The target is a SKP1 component dimerisation domain-containing protein from Oryza.

Target sequence: MAAAAEVPMVKLRGGDGVEFSVQARRLAELAPGFRWDLRAIESGDIYDIVQDYRMAVKRFKNATGVMLALRVQIVQAIFAARVQDLHTLGHLTRAAIGLDMKDLIDDCYKRMLEDHQMGPQEVQQFLQNVPGHL

Starting minibinder sequence: SELPREGREILAFLRSFPRQRDLVRAVRRTLDEVEAEVAAGVTPSKHFLIALAAATYASGDRGLERRIKRVRDRLA

Backbone model:
Amino acid sequence: MAAAAEVPMVKLRGGDGVEFSVQARRLAELAPGFRWDLRAIESGDIYDIVQDYRMAVKRFKNATGVMLALRVQIVQAIFAARVQDLHTLGHLTRAAIGLDMKDLIDDCYKRMLEDHQMGPQEVQQFLQNVPGHL
Amino acid sequence: SELPREGREILAFLRSFPRQRDLVRAVRRTLDEVEAEVAAGVTPSKHFLIALAAATYASGDRGLERRIKRVRDRLA
């Protein structure tokens, strides 16, 4: 018998126009005060990446030694598994900007530089041209 | 291994670390928190559970391995 069936849920509409359901507690933890631009989150997949990133950083805050290395590896694995092309990276970056998640923005810029060989000017021009709002 | 590719990669990396006592301690603390959240009806993301499972397996702690397996089975 599934004891978790009655978790409060909220329906969001991503920038792609498609609805997805999220746990109300997780949404409140991400955006206390509920003042961030929901259109910056393109899809449920982007939302999930953001939450995985946030929880990895939070749960390993103050980590030292091997646990600090684990935090880095979890973040890298999230990117490797879910952020496999420039289009997805662009939408994740826009979500990070809309949520003012500075560490995630920095990690996304690092990926653009290292994995996609984009210089700072190329990154700025790319982000201006990603479909949706800036 | 029952882990997808991302979990297997994390597992391989963590097994190269020389100090497992810190890993066991951190995994136990994280798993305690996750179990409490699940009992309260809050479901962790799939990707976080994969990463936690990988860290648990890398720790070598059989008790923690049984606990993470139960959590993953319950949420499947």
């Amino acid at each position: 018998m599934a004891a978790a069936a009655e978790v409060p849920m909220v329906k969001l509409r991503g920038g792609d126009g498609v609805e997805f359901s999220v746990q109300a507690r997780r949404l409140a933890e991400l955006a206390p005060g509920f003042r961030w631009d929901l259109r910056a989150i393109e899809s449920g997949d982007i939302y999930d990446i953001v939450q995985d990133y946030r929880m990895a950083v939070k749960r390993f805050k103050n980590a030292t030694g091997v646990m600090l290395a684990l935090r880095v590896q979890i973040v890298q694995a999230i990117f490797a598994a879910r952020v496999q092309d420039l289009h997805t990276l662009g939408h994740l970056t826009r979500a990070a900007i809309g949520l003012d998640m500075k560490d995630l923005i920095d990690d996304c810029y690092k990926r653009m530089l290292e994995d996609h060989q984009m210089g700072p000017q190329e990154v700025q021009q790319f982000l201006q041209n990603v479909p949706g709002h800036l | 291994s029952e882990l997808p590719r991302e979990g297997r990669e994390i597992l391989a990396f963590l097994r190269s670390f020389p100090r497992q006592r810190d890993l066991v301690r951190a995994v136990r603390r994280t798993l305690d928190e996750v179990e409490a959240e699940v009992a309260a009806g809050v479901t962790p993301s799939k990707h976080f559970l994969i990463a936690l499972a990988a860290a648990t397996y890398a720790s070598g702690d059989r008790g923690l391995e049984r606990r993470i397996k139960r959590v993953r089975d319950r949420l499947a």

Every structure and every effect on binding described here comes from computation, not experiment.

What happens when the binder takes F13L and A55G? F13, in its first helix, rests against the target's A69 and Q73, while A55, in its third, meets the target's L70.

Prediction: The pair impairs binding, and the starting design remains the running best. The model cannot place the variant reliably. Both side chains shrink, which probably leaves the target's helix less well covered.

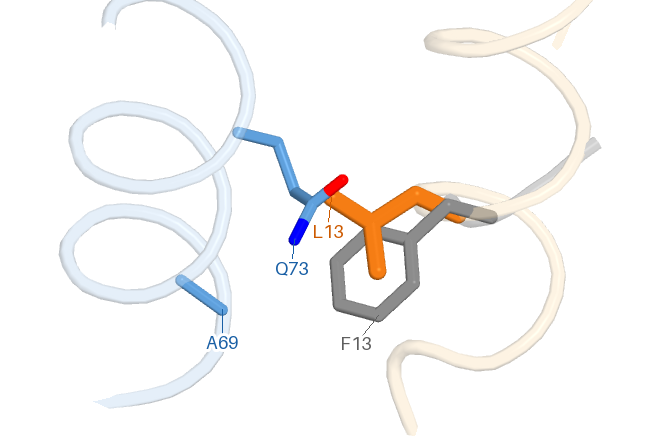
F13L overlaid on the earlier pose near A69 and Q73, with the old side chain gray, the new one orange and target residues blue. Each close-up shows one of several predicted models, with close polar atoms joined by dashes; the description keeps to bonds found in a majority of the models.

How do T30H and E37Q fare in the binder's second helix? T30 grazes the target's R59 and F60, and E37 forms salt bridges with its R26 and R59.

Prediction: This variant underperforms in silico and has no dependable pose. Glutamine keeps glutamate's shape but not its charge, a plausible cost beside two arginines, though the bulkier histidine may also contribute.

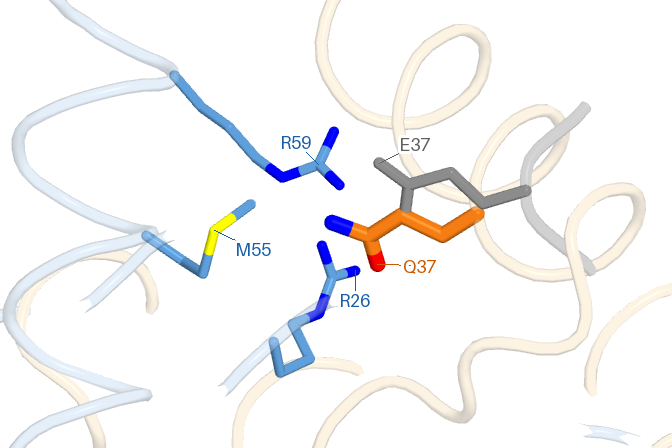
E37Q overlaid on the earlier pose, with target R26, M55 and R59.

What if two binder charges are reversed, through E6K and E33K? E6, in the first helix, brushes the target's A77 and A81; E33, in the second, pairs with the target's R59.

Prediction: A weaker binder is expected. Its placement is uncertain, but lysine at 33 would replace attraction to R59 with repulsion. The share due to E6K is unknown.

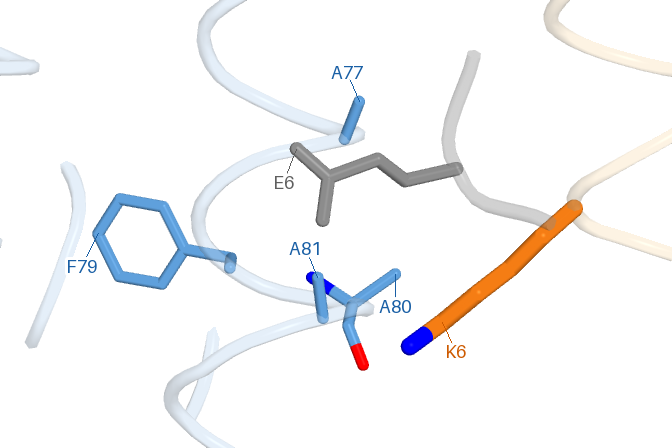
E6K overlaid on the earlier pose, with target A77, F79, A80 and A81.

Suppose the mutations are E6L and D22Y? Binder E6 lies at the fringe of the target's A77 and A81, and D22, in the second helix, only skims the target's V66 and M67.

Prediction: The result is a poorer predicted binder, with no settled position on the target. Greasier side chains might seem to suit these nonpolar patches, and the contacts do not explain the loss.

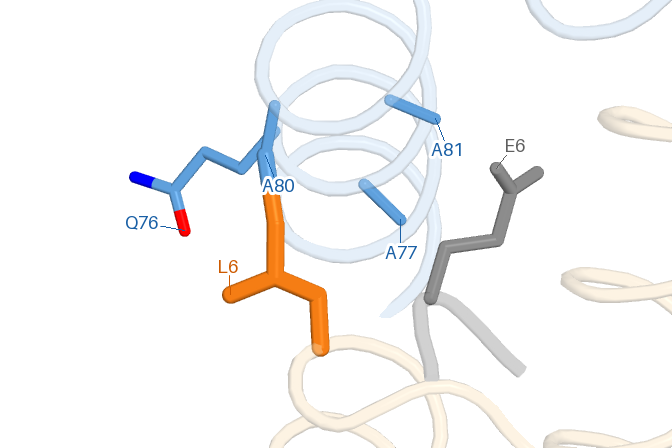
E6L beside target Q76, A77, A80 and A81.

What does A51G do alone? This alanine in the binder's third helix sits against the target's I74.

Prediction: By the model, the variant is less likely to bind, and no convincing complex emerges. Here a single mutation is responsible. Glycine removes the methyl group touching I74 and also makes a helix less stable; either could matter.

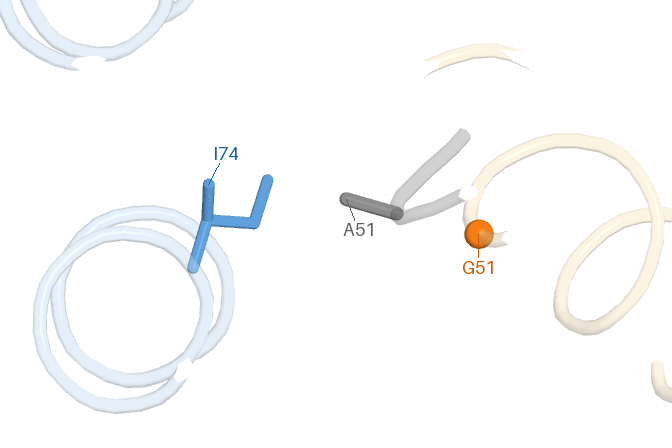
A51G overlaid on the earlier pose, with target I74.

How does E6L behave alongside V38F? Binder E6 lightly touches the target's A77 and A81, whereas V38, in the second helix, makes no consistent contact.

Prediction: Binding is impaired and the pose becomes unreliable. E6L now appears in two losing pairs, which casts suspicion on it without separating it from its partners.

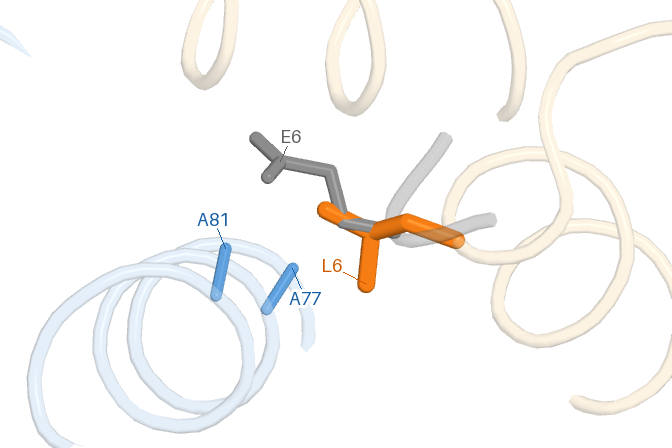
E6L beside target A77 and A81.

What follows from I10L with E37Y? I10, in the binder's first helix, sits just within reach of the target's L70, Q73 and A77, and E37 bridges the target's R26 and R59.

Prediction: This step is expected to give a weaker binder, one the model cannot dock with confidence. Tyrosine, like glutamine, offers the arginines no negative charge, although the reshaped side chain at 10 could also be at fault.

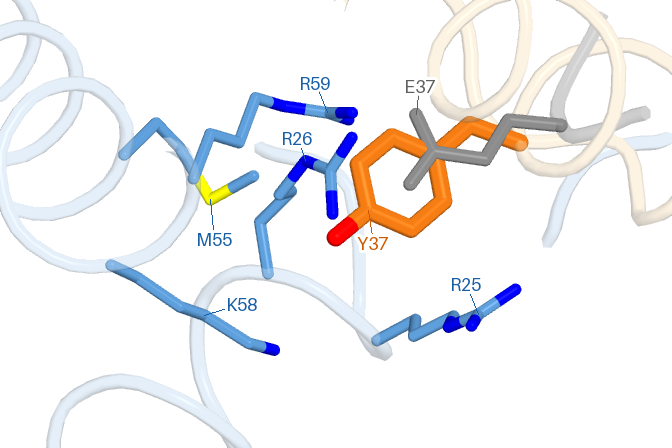
E37Y overlaid on the earlier pose, with target R25, R26, M55, K58 and R59.

And what of F17W with L23K? F17, in a binder loop, lies on the target's V66 and A69. L23, in the second helix, grazes the target's V66, M67 and L70.

Prediction: The combination underperforms in silico, leaving no trustworthy pose. Tryptophan may be too large for the site, and lysine brings a charge to a hydrophobic patch.

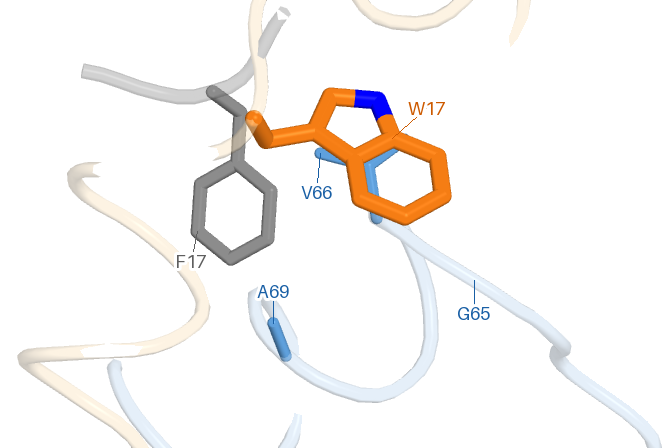
F17W overlaid on the earlier pose, with target G65, V66 and A69.

What is the effect of R74I? This arginine, in the binder's fourth helix, has no lasting contact with the target.

Prediction: Binding is essentially unchanged, so the starting design stays the running best. Isoleucine makes no steady contact either. Elsewhere, binder E6 settles on the target's A77, H47 trades packing on the target's R82 for I78, and A55 loses the target's L70. These shifts apparently balance out.

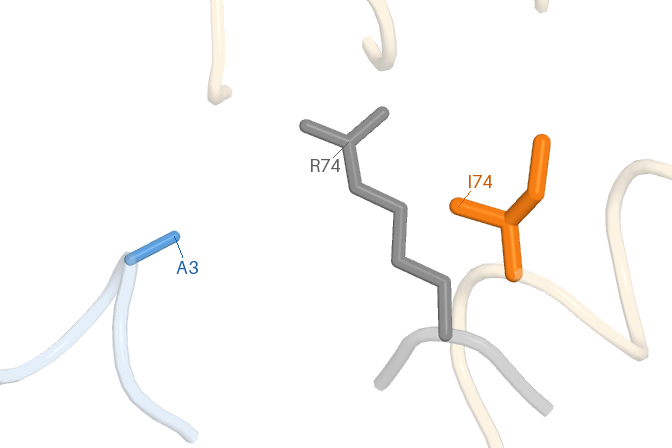
R74I with target A3.

Where do L23P and T43S lead? Binder L23 lightly contacts the target's V66, M67 and L70, while T43, in the loop before the third helix, forms a backbone hydrogen bond with the target's Q23.

Prediction: They yield a poorer predicted binder whose position is unresolved. Serine can make the same backbone bond, so proline, which may distort the second helix, is the likelier cause.

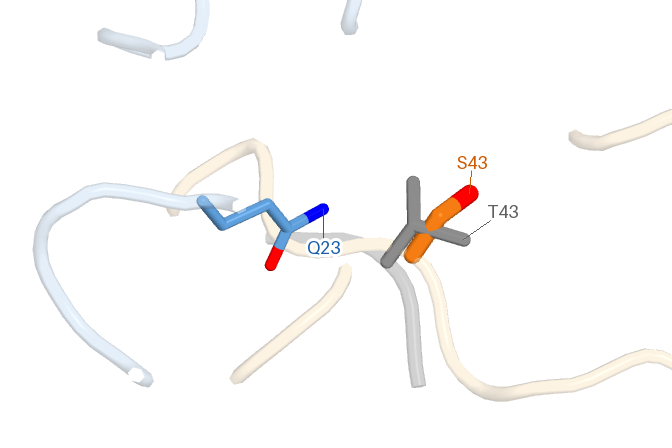
T43S overlaid on the earlier pose, with target Q23.

What happens with A26T and F48L? A26, in the binder's second helix, touches the target's M67, and F48, in the third, leans on the target's R59.

Prediction: The pair greatly improves binding and becomes the running best. T26 keeps the M67 contact, and L48 reaches the target's A56 as well as R59. Binder E6 and L23 now pack against the target's A77 and M67, respectively, and S45 hydrogen-bonds to the backbone of the target's D52, though A55 loses L70. The smaller leucine may let the helices seat more closely, while threonine may fill more space beside M67; their contributions cannot be separated.

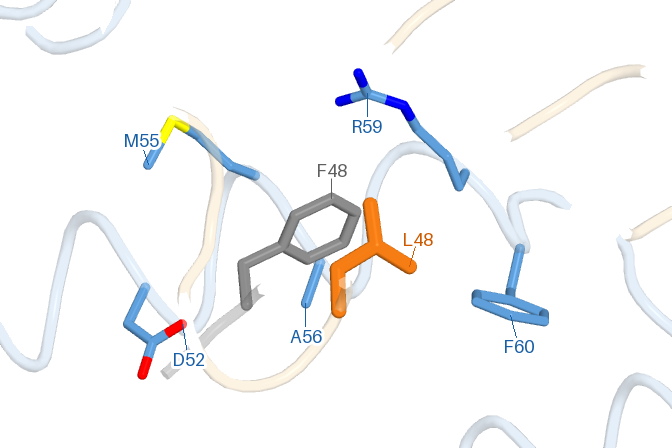
F48L among target D52, M55, A56, R59 and F60.

How does this new running best respond to I10V and F13Y? Binder I10 skims the target's L70, Q73 and A77, and F13 covers its A69 and Q73.

Prediction: By the model, the variant is far less likely to bind, and it finds no reliable pose. Valine removes a carbon and tyrosine adds a polar hydroxyl, so either could spoil the nonpolar fit along the target's helix.

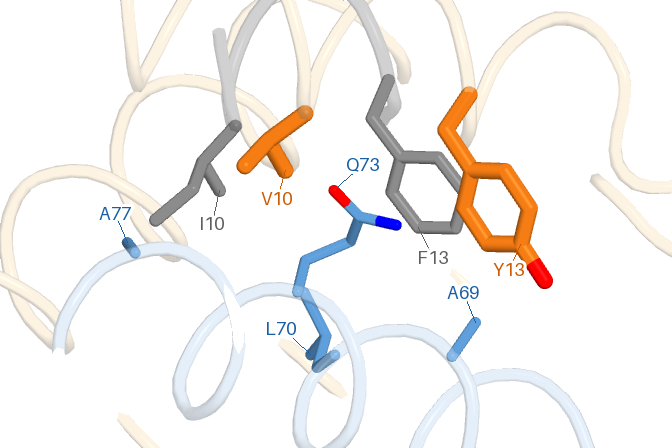
F13Y and I10V beside target A69, L70, Q73 and A77.

What about E9R with H47S? E9, in the binder's first helix, has no regular target contact. H47, in the third, hydrogen-bonds to the target's D52 through backbone and side chain, and packs against D52, A77, I78 and R82.

Prediction: This variant outperforms the running best in silico and replaces it. S47 keeps both kinds of hydrogen bond and the I78 contact, while R9 just reaches the target's A80. Serine may satisfy D52 with less crowding, but the new charge at 9 could also help.

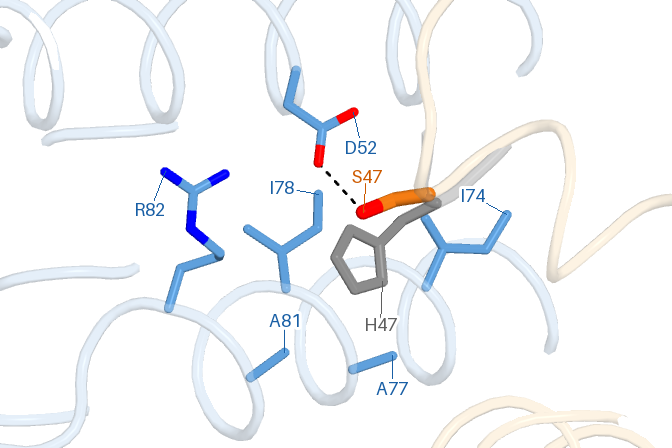
H47S among target D52, I74, A77, I78, A81 and R82.

What comes of E6D and S47L? Binder E6 now rests on the target's A77 and A81, and S47 hydrogen-bonds to the target's D52 while touching I78.

Prediction: A much weaker binder is expected, and the running best stands. The shorter D6 keeps only A77. L47 contacts A77 and I78 but loses the hydrogen bonds to D52, and binder S45 slips off the target's A56. Unlike histidine or serine, leucine has no polar group for the aspartate, which probably accounts for part of the drop.

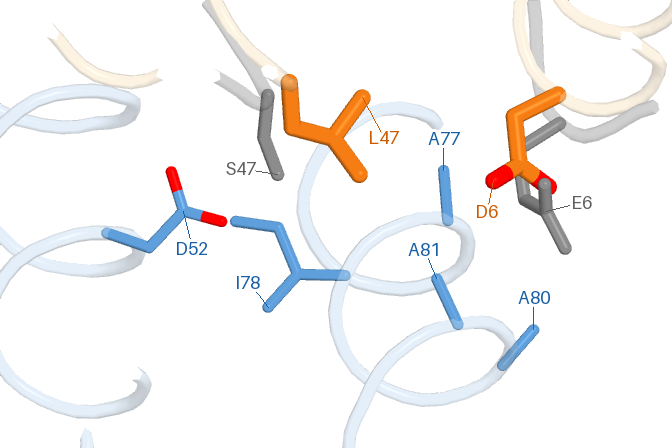
S47L and E6D with target D52, A77, I78, A80 and A81.

How do E37I and R74M play out? Binder E37 pairs with the target's R26 and R59, while binder R74 makes no sustained contact.

Prediction: Binding is severely impaired, with no credible pose. Since position 74 tolerated isoleucine earlier, suspicion falls on E37I. Every replacement tried at 37 removes the charge and accompanies a loss, though none is tested alone.

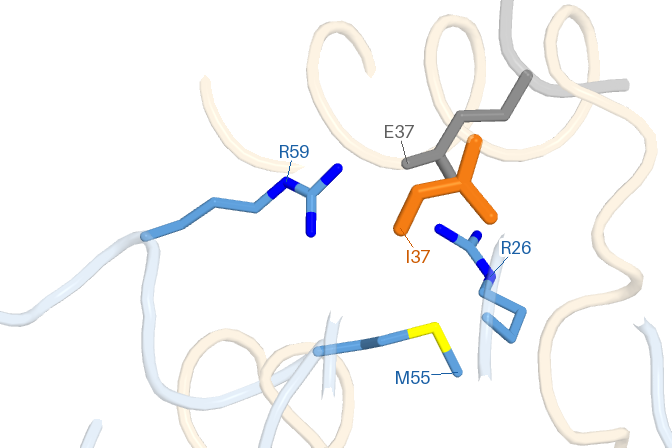
E37I overlaid on the earlier pose, with target R26, M55 and R59.

What does K46P do? K46 opens the binder's third helix, and its backbone hydrogen-bonds to the target's D52.

Prediction: This is a better predicted binder and becomes the running best. Proline has no amide hydrogen to donate, and it packs against D52 instead. It fits well in a helix's first turn, so it may steady the neighboring S45 and S47, which both bond to D52.

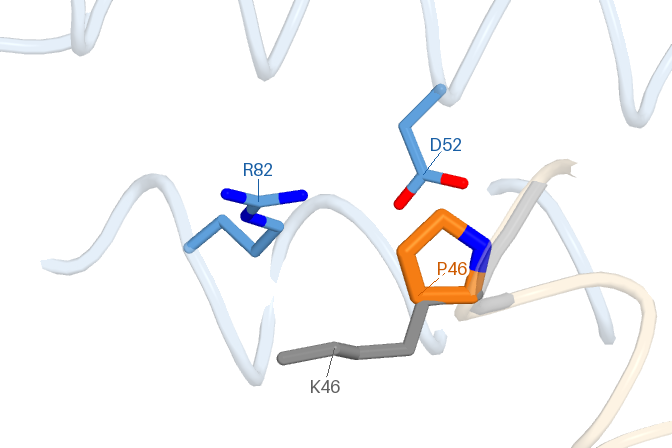
K46P beside target D52 and R82.

The best design overall carries E9R, A26T, K46P, H47S and F48L. It is expected to be a far stronger binder than the starting design, and its interface is modelled with confidence.

Final sequence: SELPREGRRILAFLRSFPRQRDLVRTVRRTLDEVEAEVAAGVTPSPSLLIALAAATYASGDRGLERRIKRVRDRLA

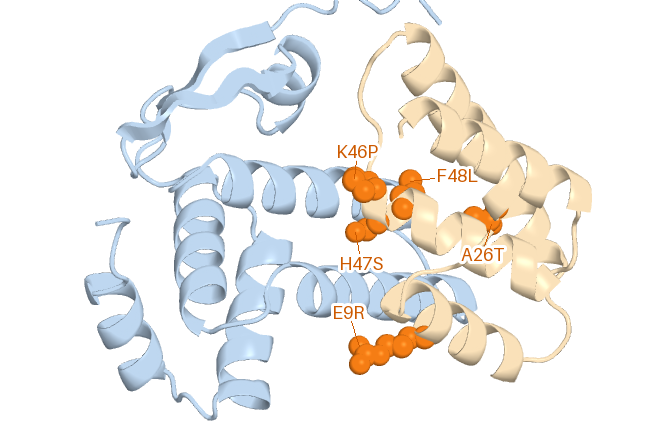
The final complex, with the target pale blue, the binder pale orange and side chains that differ from the start as orange spheres.

What, then, does this target want? The predictions favor nonpolar cover along its helix from V66 to I74, supplied by binder I10, F13, L14, F17, L23 and A51, with T26 against M67. They favor glutamates at binder positions 33 and 37 facing the target's R59 and R26, and the long E6 side chain over its A77 and A81. The binder's loop at 41 to 43 makes backbone hydrogen bonds to the target's Q23 and R26. Around the target's D52, the favored arrangement is small hydrogen-bonding residues at 45 and 47 with proline between them, followed by leucine at 48 against the target's A56 and R59.

The predictions disfavor glycine at binder position 51. With less certainty, because the mutations come in pairs, they also argue against removing the negative charge at 33 or 37, putting a purely nonpolar residue at 47, placing lysine or proline at 23, or resizing the side chains at 6, 10, 13 and 17.